Improving the predicted binding of a minibinder to a Sphingobium MarR regulator

The target is a MarR family winged helix-turn-helix transcriptional regulator from Sphingobium.

Target sequence: MPALDMLLEFYARATRSPMSITDLCLATRASQRTAVRHIERLEKEGMLIRRGDSHDRRRVMLELTPLAVTTLDRFFDDVLASLVHDPP

Starting minibinder: MSAAERILRRIAREYGSPGEAVEAILRELERQGAMSEEGLRLFREMAENQPDAVIEALLQRVRAQAQ

All structures and binding outcomes here are computer predictions, not measurements.

Round 1 makes the replacement V54I in the binder's fourth helix, and predicted binding is essentially unchanged. Valine only grazes target Leu8 and Phe76, and isoleucine does the same despite its extra carbon. The starting sequence remains the working design.

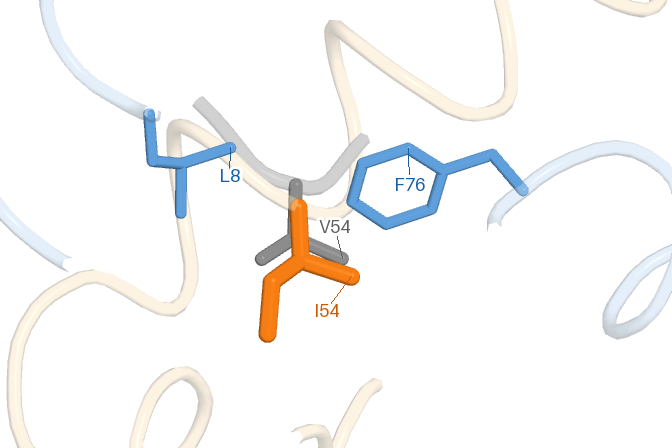
V54I beside target Leu8 and Phe76, with the old side chain gray, the new one orange and target residues blue. These views use one predicted model apiece and draw its polar contacts as dashes; the text follows the consensus of the predictions, so the two can differ.

Round 2 combines Q50L, in the loop before helix 4, with R61M in that helix. Predicted affinity falls sharply. Gln50 normally hydrogen-bonds to the backbone of target Asp5, while Arg61 lies against target Phe76 and forms salt bridges with target Asp73 and Asp77. Neither hydrophobic substitute can supply those polar interactions, but the variant cannot be placed reliably, and the blame cannot be divided.

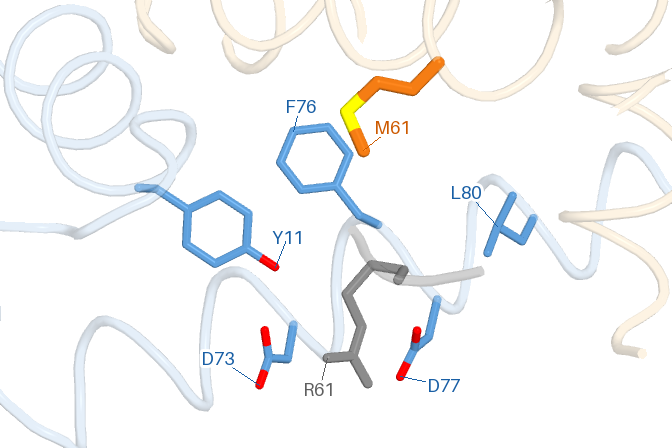
R61M laid onto the earlier design's pose, near target Asp73, Phe76 and Asp77.

Round 3 pairs I7Y in helix 1 with R61Y, for a large predicted loss. Again there is no trustworthy bound arrangement to inspect. Tyrosine may be too bulky where Ile7 rests on target Leu83, or the missing positive charge at binder position 61 may be the trouble.

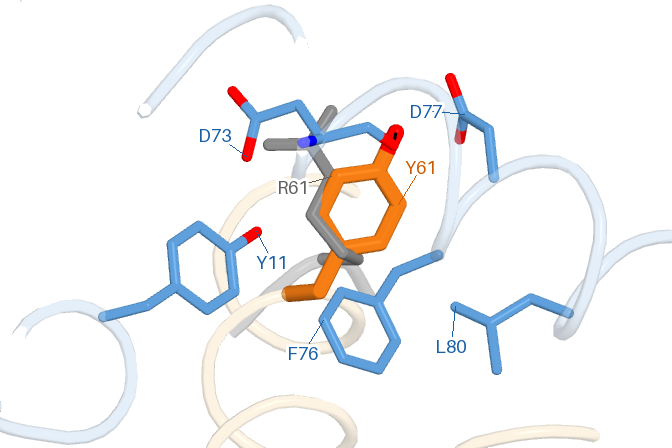
R61Y with target Tyr11, Asp73, Phe76, Asp77 and Leu80.

Round 4 tries R61G alone, and predicted binding is reduced. Both salt bridges and the packing against target Phe76 disappear, leaving glycine in faint contact with target Leu80. This isolates the arginine side chain as useful, probably because its charged tip and hydrocarbon stem suit a patch that is both acidic and aromatic.

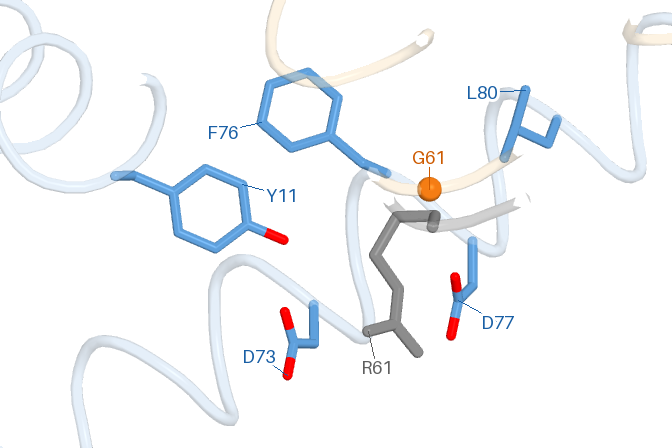
R61G with target Asp73, Phe76, Asp77 and Leu80.

In round 5, A57M and Q65I, both in helix 4, come out far behind in the prediction. Methionine keeps alanine's contacts with target Tyr11 and Phe76 and adds target Ala12, but binder Gln60 loses its hydrogen bonds to target Ala12 and Arg16. Isoleucine also gives up the bond from Gln65 to target Asp77. The added packing seems a poor trade for these polar contacts, though either replacement could be responsible.

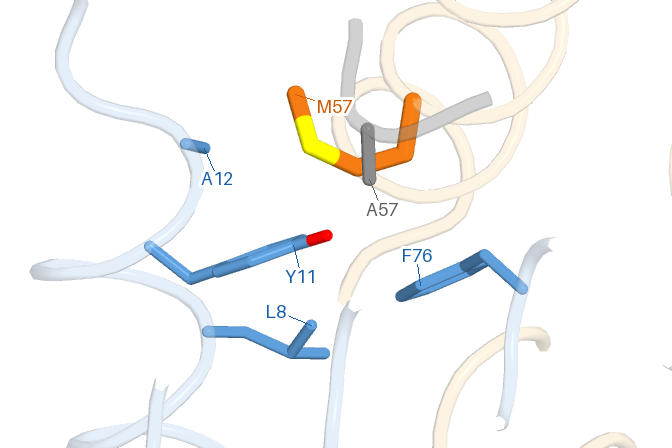
A57M among target Leu8, Tyr11, Ala12 and Phe76.

Round 6 puts G39N and M46S into helix 3, and predicted affinity holds about level. Serine gives up methionine's packing against target Leu4, Leu8, Phe75 and Phe76, while Asn39 settles against target Phe75, which glycine hardly reaches. One change may offset the other, or Met46 may matter less than its contacts suggest. Neither is kept.

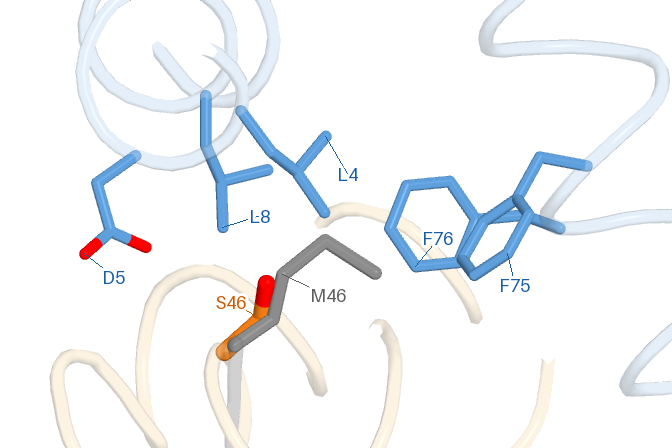
M46S facing target Leu4, Asp5, Leu8, Phe75 and Phe76.

Round 7 brings Q32S in helix 2 and Q65R in helix 4, with no real change in predicted binding. Ser32 gains a hydrogen bond to the backbone of target Ser82, and Arg65 turns a hydrogen bond with target Asp77 into a salt bridge, while binder Glu28 slips off target Leu83. Polar contacts compete with water, which may limit their net value. The pair is set aside.

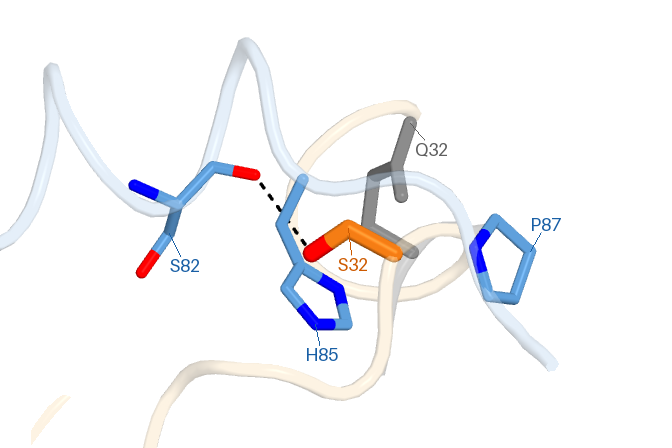
Q32S near target Ser82, His85 and Pro87.

Round 8, R61H, is expected to hurt badly. Histidine hydrogen-bonds to target Tyr11 and Asp77 and packs against target Asp73, Phe76 and Leu80, but the salt bridges are gone, as is the bond from binder Gln60 to target Arg16. Histidine is mostly neutral, so lost charge is a plausible common cause for all four variants at this position. The contacts do not explain why it fares worse than glycine.

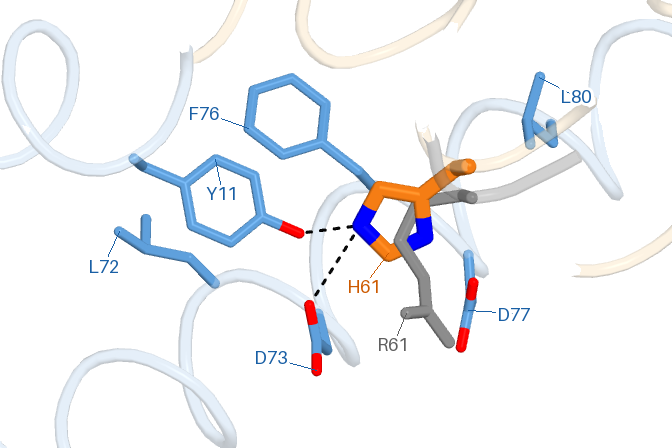
R61H among target Tyr11, Asp73, Phe76, Asp77 and Leu80.

Round 9 makes E28L in helix 2, and predicted affinity rises. Both side chains lie against target Leu83, but leucine offers it a wholly nonpolar partner in place of a charged one, which is the likely benefit. Nearby packing shifts too, with binder Leu8 meeting target Leu83 as binder Ile25 leaves it. The E28L variant becomes the working design.

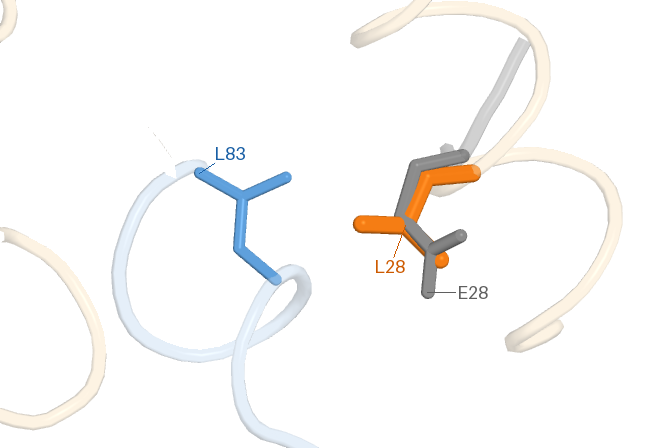
E28L beside target Leu83.

Round 10 applies L28Y and Q60W to that design, and predicted binding is greatly reduced. Tyr28 still rests on target Leu83 and adds a bond to its backbone. In helix 4, Trp60 leans on target Arg16 but forfeits glutamine's hydrogen bonds to that residue and to the backbone of target Ala12. Those bonds also vanish in round 5, which makes them suspects without clearing the tyrosine.

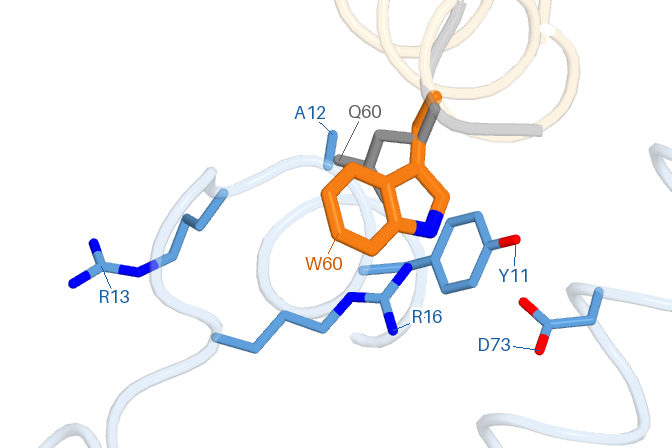
Q60W near target Tyr11, Ala12, Arg13 and Arg16.

Round 11 tests G39D in helix 3 and gives a steep predicted loss. Glycine sits just within reach of target Phe75, and a carboxylate could be awkward beside that ring. The variant has no dependable modelled pose, however, so this is only a guess.

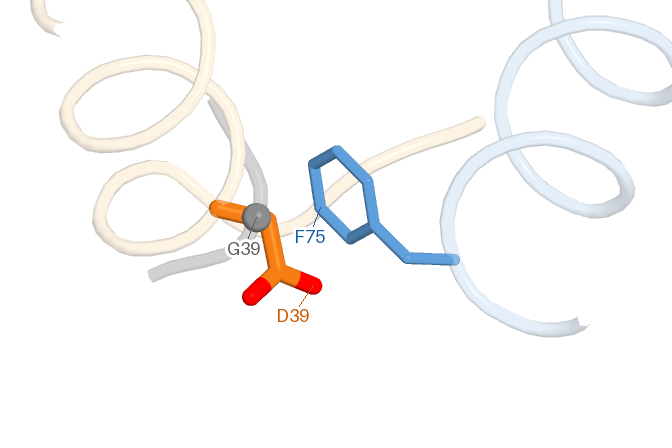
G39D laid onto the earlier design's pose, beside target Phe75.

With E56R in helix 4, round 12 leaves predicted affinity about where it was. Arginine keeps glutamate's contact with target Ala12 and adds a hydrogen bond to its backbone. That bond apparently adds little by itself, and the working design retains Glu56.

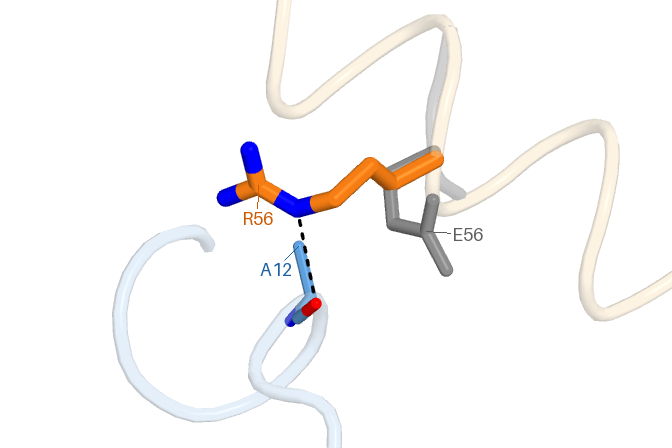
E56R beside target Ala12.

Round 13 joins Q32K to E56R, and the pair comes out ahead in the prediction. Lys32 hydrogen-bonds to the backbone of target His85, as Gln32 does in the working design, and Arg56 again bonds to the backbone of target Ala12. Since E56R alone is neutral, the lysine appears to make the difference, by itself or together with the arginine. Added positive charge may suit nearby acidic residues such as target Asp86, although no new salt bridge appears. Both replacements enter the working design.

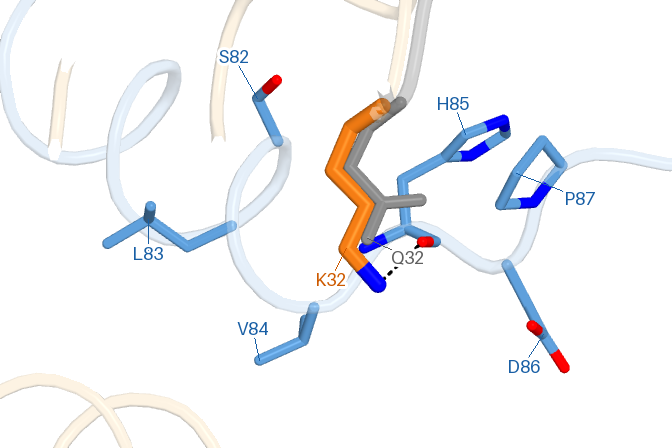
Q32K alongside the target stretch from Ser82 to Pro87.

Round 14 makes K32Y, and predicted affinity falls a long way. Tyrosine loses the backbone bond to target His85 and merely brushes target Pro87. Binder Leu8 and Ala34 also lose their hold on target Leu83 and His85, respectively. Glutamine, serine and lysine can each bond to the backbone here, so the bulky, rigid ring may simply fit poorly.

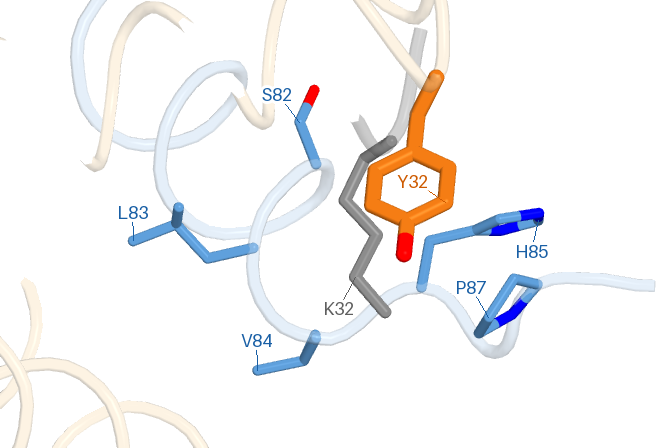
K32Y near target Leu83, His85 and Pro87.

In round 15, V54W in helix 4 produces a large predicted loss. Tryptophan makes fuller contact with target Phe76 than valine does, but binder Ala4 leaves target Leu80, and binder Leu8 and Leu28 leave target Leu83. New contacts from binder Ile25 and Lys32 evidently do not compensate. Given that isoleucine is tolerated, the much larger ring probably shifts how the helices sit.

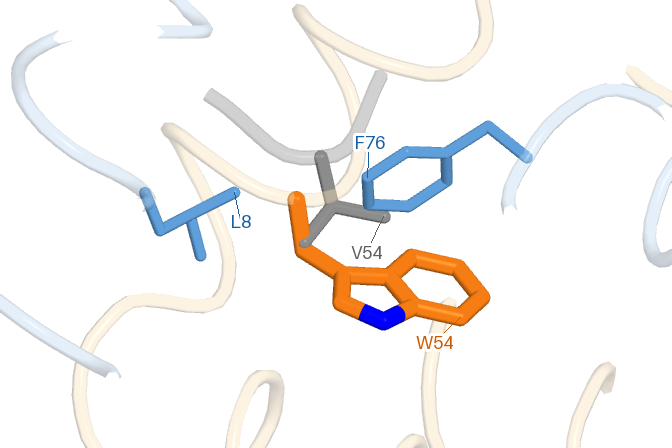
V54W beside target Leu8 and Phe76.

Round 16 combines G39D and E45Y in helix 3, and predicted binding is effectively unchanged. Glu45 has no lasting target contact in the working design, whereas tyrosine lies against target Met1, Leu4 and Asp5 and hydrogen-bonds to the first and last of these. Binder Asn49 loses its own grip on target Asp5. Asp39 now packs against target Phe75 without the collapse of round 11, so its cost depends on context, perhaps on Tyr45 or on the replacements adopted since. The pair is not kept.

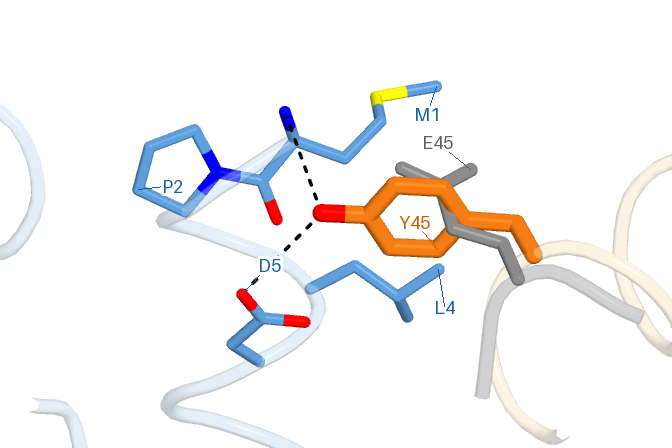
E45Y, made together with G39D, near target Met1, Pro2, Leu4 and Asp5.

Round 17 takes E45Y alone and comes out level in the prediction. The tyrosine makes the same contacts, and binder Asn49 again lets go of target Asp5. It looks like an exchange of one partner for another with little net benefit, and the working design stands.

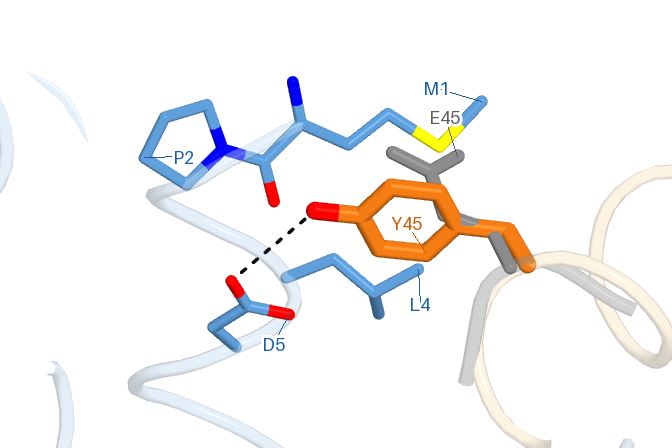
E45Y with target Met1, Pro2, Leu4 and Asp5.

Round 18 tries A12I in helix 1 along with E45Y, for neither a predicted gain nor a loss. Binder position 12 makes no stable contact as either alanine or isoleucine. Tyr45 once more engages target Met1 and Asp5, apparently at the expense of binder Asn49. Neither replacement is carried forward.

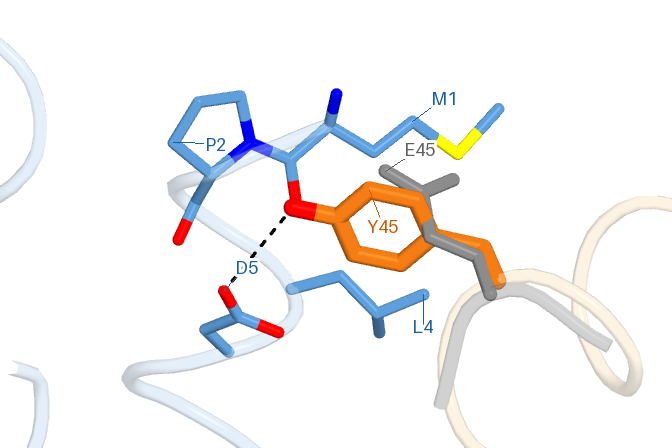
E45Y, made together with A12I, near target Met1 and Asp5.

Round 19 introduces F43I in helix 3 and A53I in helix 4, and predicted affinity falls. Both keep their partners: target Phe75 and Val79 for Ile43, and target Leu8 for Ile53. Elsewhere, binder Leu42 loses target Leu4, while binder Asn49 stops packing against target Asp5 and Gln50 loses its bond to that residue's backbone. Shrinking one side chain and enlarging the other may disturb the local fit, but their effects cannot be separated.

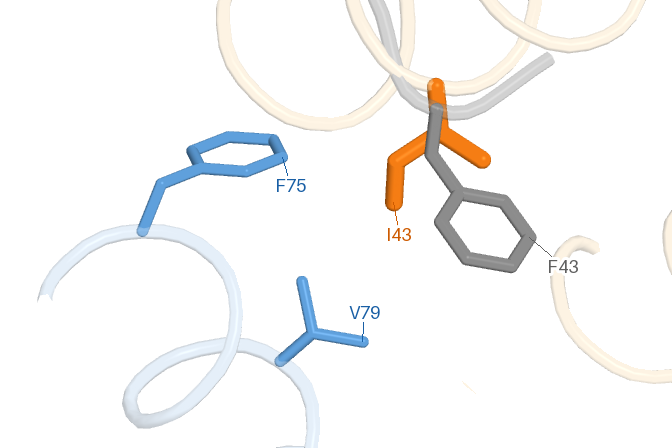
F43I beside target Phe75 and Val79.

The best design overall is the one from round 13, which carries E28L, Q32K and E56R and has better predicted binding than the start.

Final sequence: MSAAERILRRIAREYGSPGEAVEAILRLLERKGAMSEEGLRLFREMAENQPDAVIRALLQRVRAQAQ

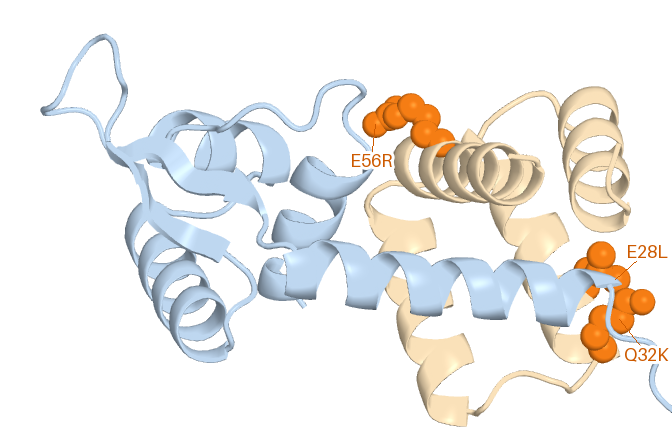
The final complex, with the target pale blue, the binder pale orange and side chains that differ from the start shown as orange spheres.

For this target, the predictions favor a closely fitted hydrophobic face bordered by specific polar contacts. Binder Leu29, Met35, Leu42, Phe43, Met46 and Leu58 cover the target's nonpolar surface around Phe75, Phe76 and Val79, although Met46 can give way to serine when paired with G39N. Around target Leu83, binder Ile7 and Leu8 provide packing, and leucine is preferred to glutamate at binder position 28.

The clearest polar preference is for arginine at binder position 61, opposite target Asp73 and Asp77. The predictions also favor a flexible hydrogen-bond donor at binder position 32, with lysine doing best in the company of Arg56. Binder Gln50 and Gln60 look worth keeping for their hydrogen bonds, though that evidence comes from paired replacements.

The things to avoid on the binder are losing the charge at 61, placing large aromatic rings at 32 or 54, and assuming that aspartate at 39 is safe in every background. Extra contacts, such as those of Tyr45, are not expected to help when they merely displace existing ones.